# A minibinder on the surface of CbiG

The surface we are covering brings together strands, loops and a short helix, mixing hydrophobic side chains, charges and exposed backbone. It belongs to CbiG, a cobalamin (vitamin B12) biosynthesis protein from Acetobacter.

Here is the target: MEAMPVMITVAGLGWNHSATPEQAMRVLRIAMQTYSIQKISRLAVPDFKKAEWLAELAHAFQAELVAVPKPVLIQMQPLCLTHSDIVAEATRGASSIAEACALAVAGHGRVLYGARQVQGGVTCALAKGEGL

And here is our starting binder, 82 residues long: MSEVERKIDEVEDEILRLFDEIMAVARPEEFRSIEVDLFDAMEFIDSNIESGADPEELLKQAKVLRRYLERKLKRIKRAAAQ

Backbone model:
Amino acid sequence: MEAMPVMITVAGLGWNHSATPEQAMRVLRIAMQTYSIQKISRLAVPDFKKAEWLAELAHAFQAELVAVPKPVLIQMQPLCLTHSDIVAEATRGASSIAEACALAVAGHGRVLYGARQVQGGVTCALAKGEGL
Amino acid sequence: MSEVERKIDEVEDEILRLFDEIMAVARPEEFRSIEVDLFDAMEFIDSNIESGADPEELLKQAKVLRRYLERKLKRIKRAAAQ
């Protein structure tokens, strides 16, 4: 008999100080369109950052907002597709944030759909998995 | 603004200038790598300022990042001169 695990899609975000809510909305739509994703279940973000537009973004996509601790982001780095070796070396840590957030929250069976997308100051990556 | 925070701002400005210099001499095939470096560098610094990380540790890390970018610029300039 086949096992049929329930898979969800997770969007992970990274951003810098130039980020706007419009860029966040746009990059998420572009990522979903790129991989033909109709629904994301969770919006994964680093637990050490804040942005006033996060709650509105999660609500707009009917997704649960999930915060990811830095040690988990570090753990996910080997599975990420996009890296800055210079930043990783300088910080001794997580250089890829959006992809690591998506992978972390995707849970068991985690796989990236592809490399992060960028719009202005916001990055977005999609991953699938069984959830936390 | 504390003295350490002012120094962080100065190092960040130098990092941005280094990225401008790198882009000015880089070949098109290097652009994606440089854009990834730039995004991740700015995201790191902003995140640590926003989260209230130890400013002395952040300054140390920013100086290491600046040093690595100086080395990258040197390598790209040598390649362009050949």

The binder lays helix 2 across the site, from target Ser84 to target Phe48, while helix 3 rests on the target helix carrying Ile86 and Ala90. Each variant carries one mutation in the parent sequence, meaning the best binder so far. All structures and binding effects here are computed, and none is measured.

## The strand patch and the target's helix

We begin with Phe39→Met, which is predicted to perform far worse against the target than the parent sequence. Phenylalanine packs on target Gly14, Trp15, Val118 and residues 121–123. Methionine picks up Asn16 but leaves Gly14 and Trp15, so a flexible chain may fit this patch less well than a flat ring.

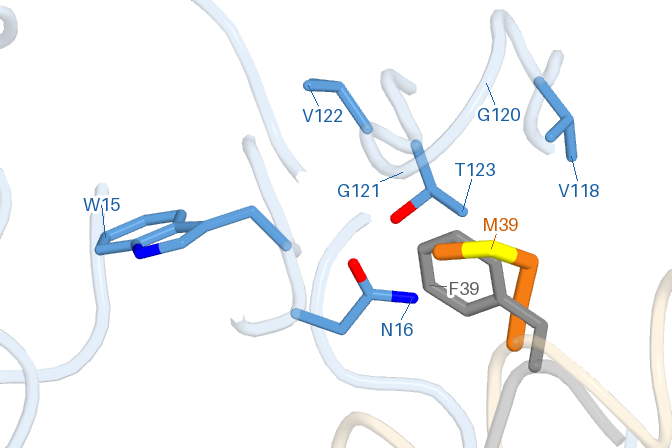
Phe39→Met near target Trp15, Val118 and Val122, with the old side chain gray, the new one orange and target residues blue. These views use one predicted model apiece and draw its polar contacts as dashes; the text counts only contacts that most of the models share.

Versus the parent sequence, Ala41→Phe is expected to bind much worse. Both side chains merely graze target Val87, yet binder Ser51, Tyr68 and Lys72 lose contacts. Perhaps the added bulk disturbs how the binder's helices sit.

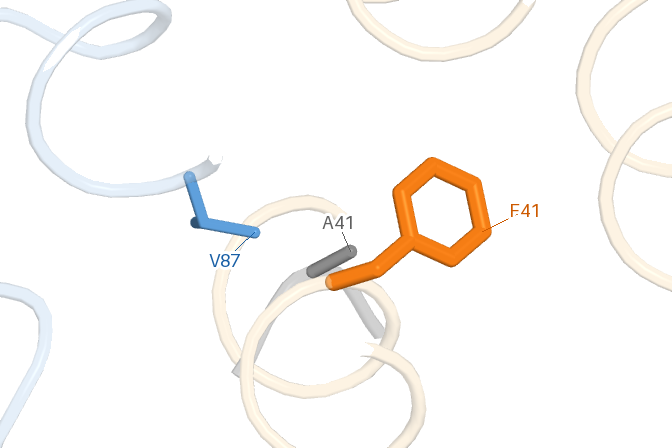
Ala41→Phe beside target Val87.

On helix 3, Tyr68→Phe makes the modelled interaction neither stronger nor weaker. The ring still packs on target Ile86 and Glu89 and adds Ala90, suggesting that the hydroxyl is dispensable.

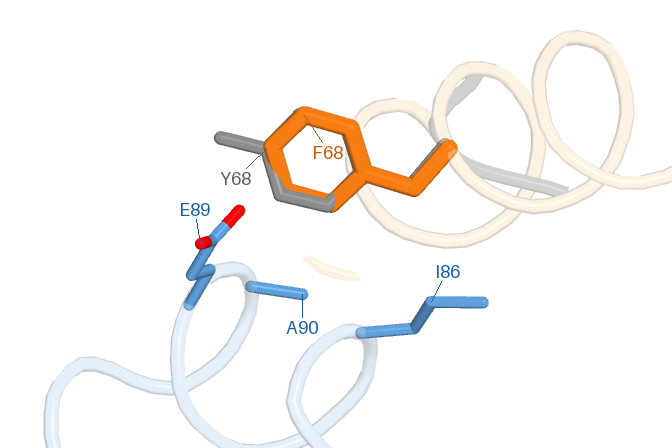
Tyr68→Phe with target Ile86, Glu89 and Ala90.

Next comes Phe44→Glu, with far weaker predicted binding than the parent sequence. Phenylalanine rests on target Thr91, whereas the variant cannot be placed reliably. Putting a charge where a hydrophobic ring packs is probably costly.

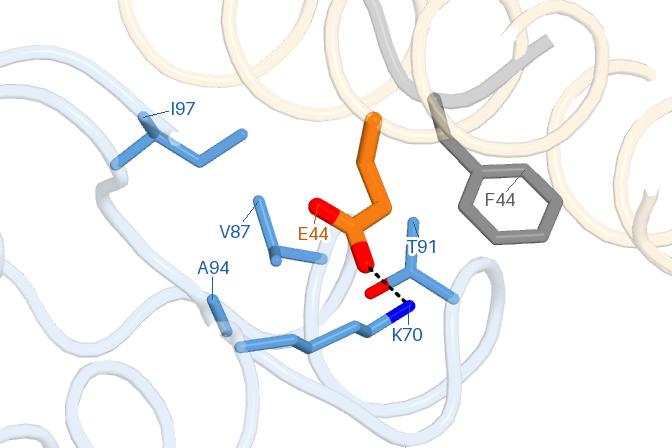
Phe44→Glu near target Val87, Thr91 and Ile97.

## Around target Ser84 and the adjoining helix

Against the target, the Asp37→Arg variant performs far worse in the prediction. Aspartate hydrogen-bonds to target Ser84, and with arginine the binder's position becomes uncertain. A long, positive side chain may be a poor replacement for that compact acceptor.

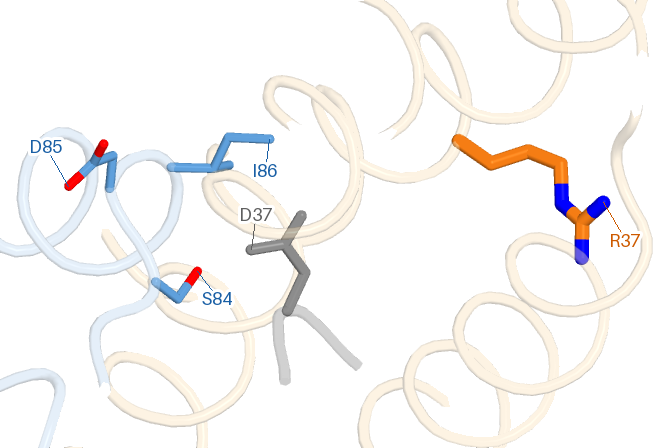
Asp37→Arg near target Ser84, Asp85 and Ile86, with the variant laid onto the earlier design's pose.

Asp40→Glu is also computed to bind much worse than the parent sequence. Aspartate packs on target Ser84 and Val87 and forms a salt bridge with Arg116. Glutamate keeps the charge but yields no dependable arrangement, suggesting little room for an extra methylene.

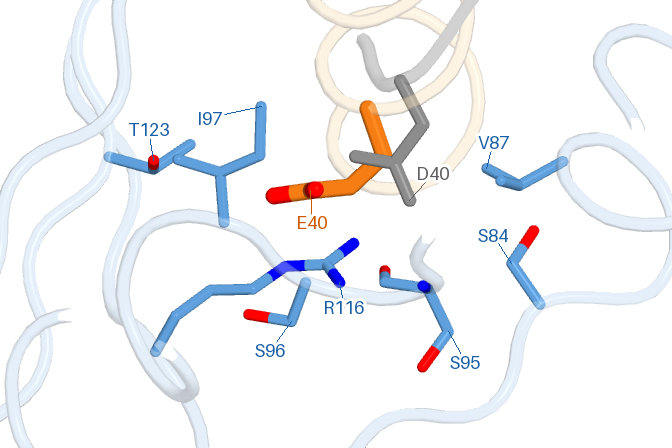
Asp40→Glu among target Ser84, Val87 and Arg116.

Phe44→Val makes the predicted interaction far weaker. Again we trade the ring on target Thr91 for an uncertain complex. Since valine is nonpolar, hydrophobicity alone seems insufficient, and the ring's size probably matters.

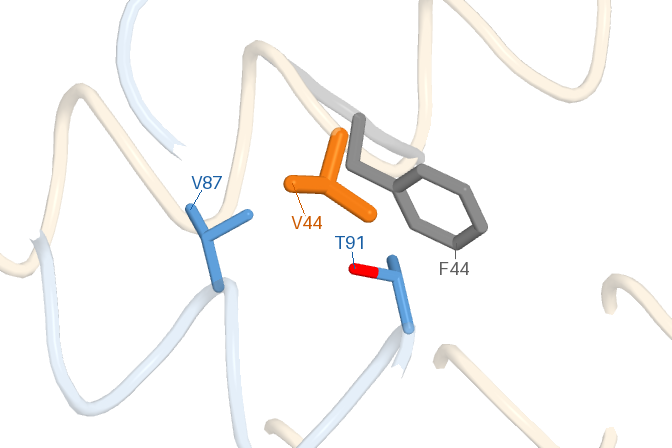
Phe44→Val beside target Val87 and Thr91.

With Tyr68→His, the binder is expected to bind about as strongly as the parent sequence. Histidine keeps the packing on target Ile86 and Glu89 and adds a hydrogen bond to Glu89, while binder Leu65 loses target Ala90. All three rings appear to serve here, and the starting design remains our parent sequence.

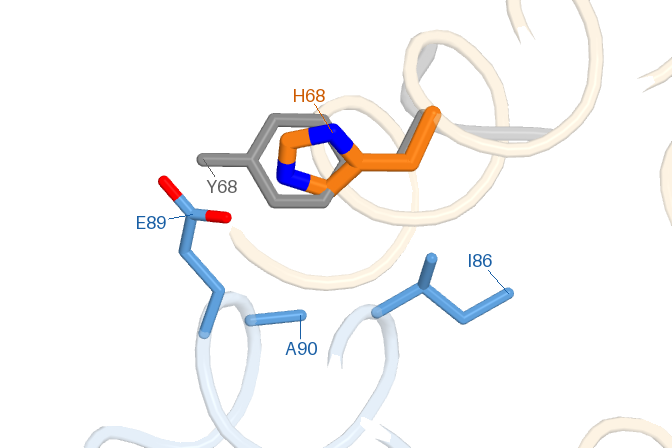
Tyr68→His with target Ile86, Glu89 and Ala90.

## Along helix 2 and out to the rim

The Glu43→Asp variant is predicted to perform worse than the parent sequence. Glutamate packs on target Gly14 and Ile97 and hydrogen-bonds to the Trp15 backbone. Aspartate exchanges all of this for a salt bridge with target Lys49, presumably because it is too short to reach that backbone.

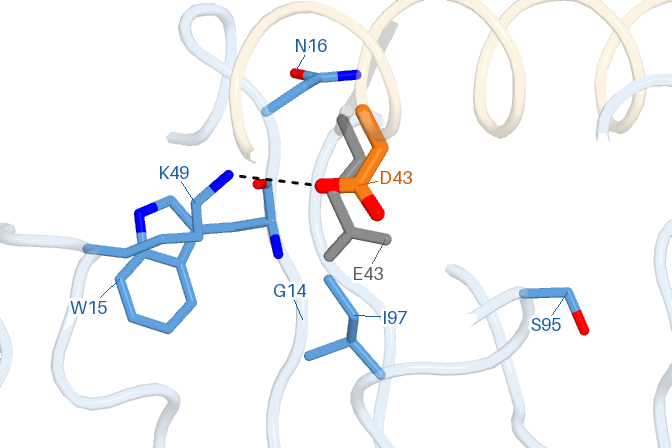
Glu43→Asp near target Gly14, Trp15, Lys49 and Ile97.

Versus the parent sequence, Val36→Tyr binds worse in the model. Valine touches target Thr82 and Ser84. Tyrosine keeps Thr82, packs on Arg116 and hydrogen-bonds to its backbone. Farther away, binder Ser51 loses target Phe48 and binder Leu65 loses target Ile86, so the larger residue may shift the binder unfavorably.

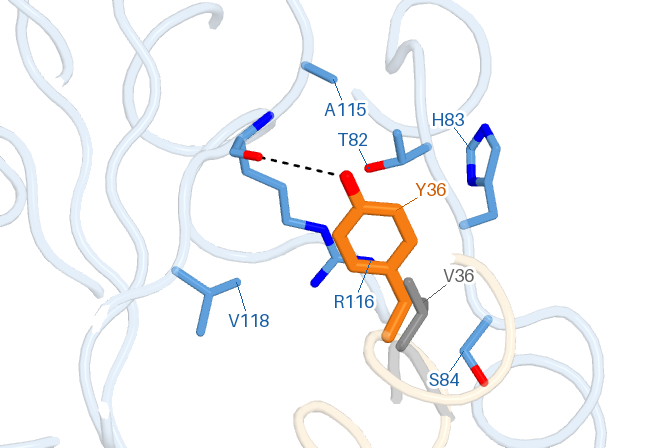
Val36→Tyr near target Thr82, Ser84 and Arg116.

At the other end of helix 2, Ser51→Glu leaves the computed strength about the same. Glutamate keeps serine's contact with target Phe48 and adds a salt bridge to Lys70. At the rim, competition from water may cancel the benefit of that pairing.

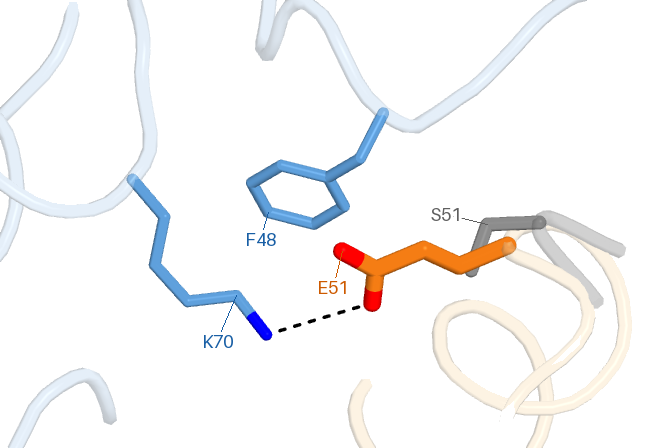
Ser51→Glu with target Phe48 and Lys70.

Now take Lys72→Gln, whose predicted binding is much weaker than that of the parent sequence. Lysine packs on target Ile86, while glutamine finds no lasting partner. The binder shifts, and its Phe39 loses target Val118. One lost contact at position 72 does not readily explain so large an effect.

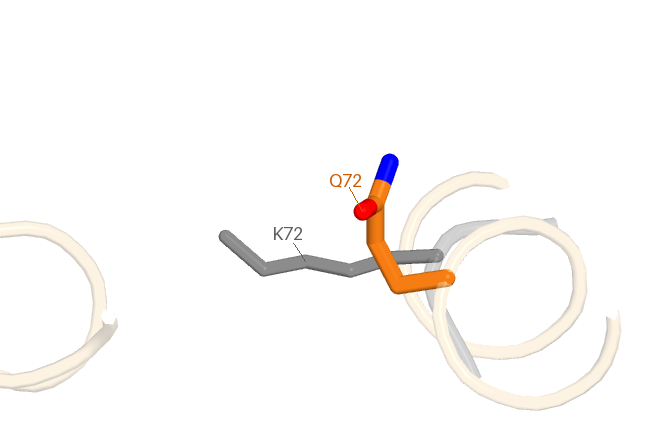
Lys72→Gln, with the old binder laid onto the new pose and no target residue close enough to draw.

## From target Trp15 to the Phe48 loop

Against the target, Glu43→Phe is modelled to perform far worse. The ring cannot accept glutamate's hydrogen bond from the target Trp15 backbone, and no convincing complex emerges. Its bulk may also be a problem.

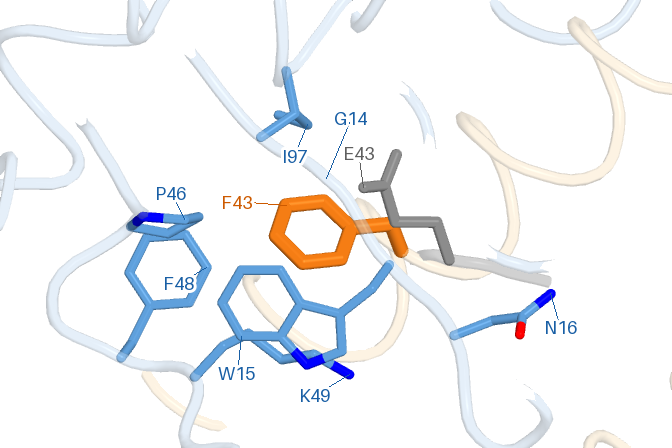
Glu43→Phe near target Trp15, Phe48 and Ile97.

Glu43→Leu is likewise expected to bind far worse than the parent sequence, with its placement unresolved. Leucine is closer to glutamate in size but offers nothing polar to target Trp15. Together, the variants at 43 suggest a need for both reach and a hydrogen-bond acceptor.

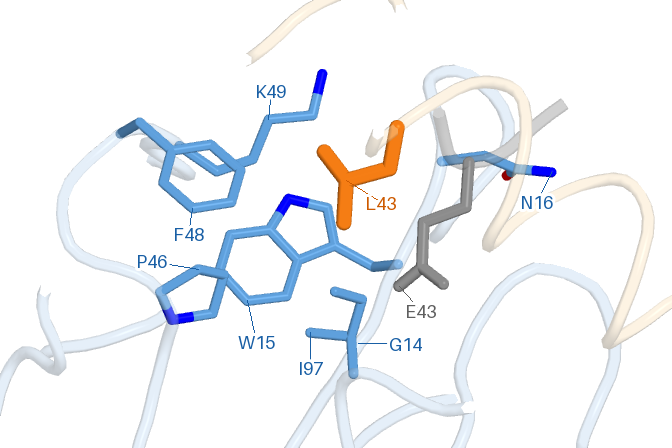
Glu43→Leu near target Gly14, Trp15 and Ile97.

Relative to the parent sequence, Phe39→His makes the predicted interaction far stronger. Histidine keeps phenylalanine's packing on target residues 121–123 and adds hydrogen bonds to the Gly120 backbone and, through its own backbone, to Asn16. Binder Asp40 also takes over the hydrogen bond to target Ser84 from binder Asp37. A flat ring with polar nitrogens plausibly suits this patch edged with exposed backbone. This variant becomes the parent sequence.

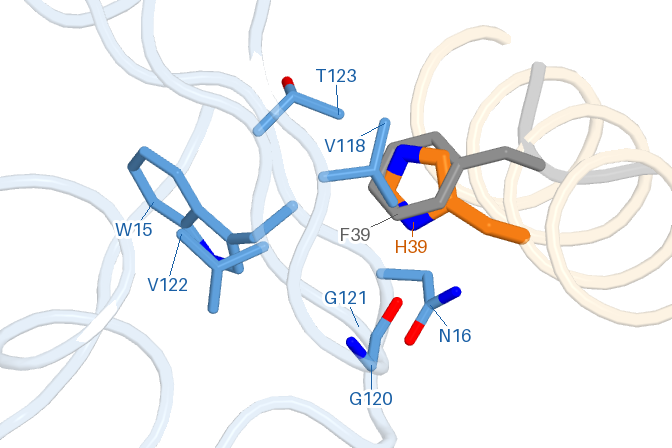
Phe39→His with target Asn16, Gly120, Gly121, Val122 and Thr123.

On that background, Ser47→Asp is computed to bind more strongly than the parent sequence. Aspartate keeps serine's packing on target Phe48 and forms a salt bridge with Lys49, which binder Glu50 gives up. Position 47 may simply hold the charge in a better place. We carry this mutation forward too.

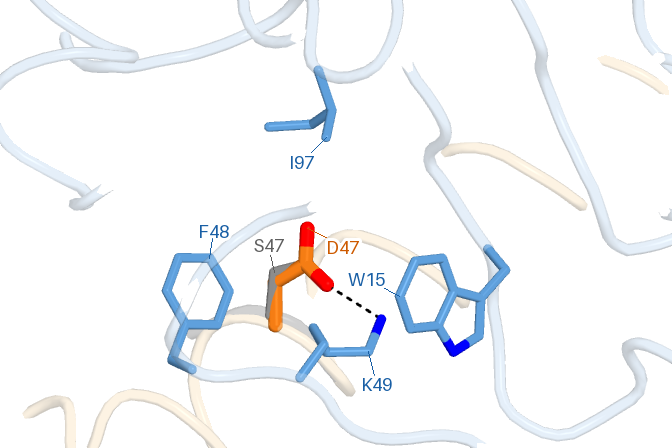
Ser47→Asp beside target Phe48 and Lys49.

The Ser51→Met variant performs worse in the prediction than this updated parent sequence. Serine here touches target Phe48 and hydrogen-bonds to Lys70, whereas methionine only packs on them. Binder His39 also loses hydrogen bonds to target Asn16 and Gly120. Given the result with glutamate, a polar partner for Lys70 seems preferable.

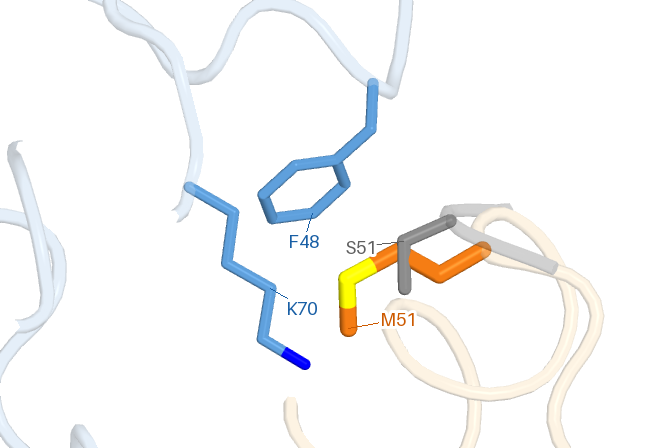
Ser51→Met with target Phe48 and Lys70.

## What this surface asks of a binder

The best design combines Phe39→His and Ser47→Asp, and is predicted to bind far better than the start, with a confidently modelled interface.

Its sequence is: MSEVERKIDEVEDEILRLFDEIMAVARPEEFRSIEVDLHDAMEFIDDNIESGADPEELLKQAKVLRRYLERKLKRIKRAAAQ

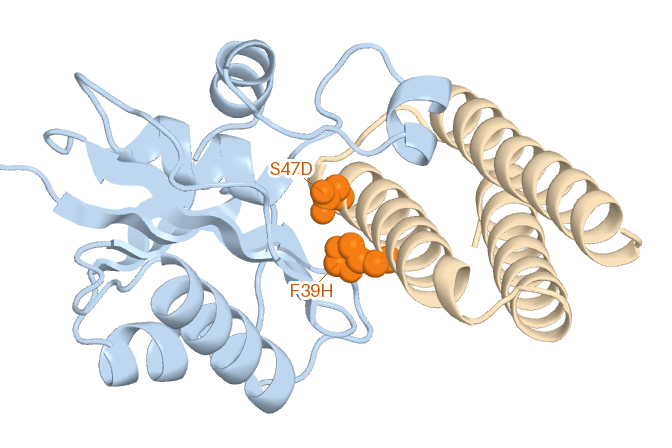
The whole final complex, with the target pale blue, the binder pale orange and the side chains that differ from the start as orange spheres.

The predictions favor an interface carried mainly by helix 2. Binder position 39 does best with histidine, which both packs on the strands and hydrogen-bonds to the loops. Position 40 wants a short acid facing target Arg116, position 43 a glutamate reaching the target Trp15 backbone, and position 44 a large hydrophobic ring by target Thr91. Aspartate at 47 supplies a partner for target Lys49.

There is more freedom at binder position 68, where tyrosine, phenylalanine and histidine fare alike, and at 51, where serine and glutamate do. The predictions argue against bulky rings at 36 and 41, arginine at 37, methionine at 39 or 51, nonpolar residues at 43, and glutamine in place of Lys72. They also warn against changing the length of the acids at 40 and 43, where reach appears to matter along with charge.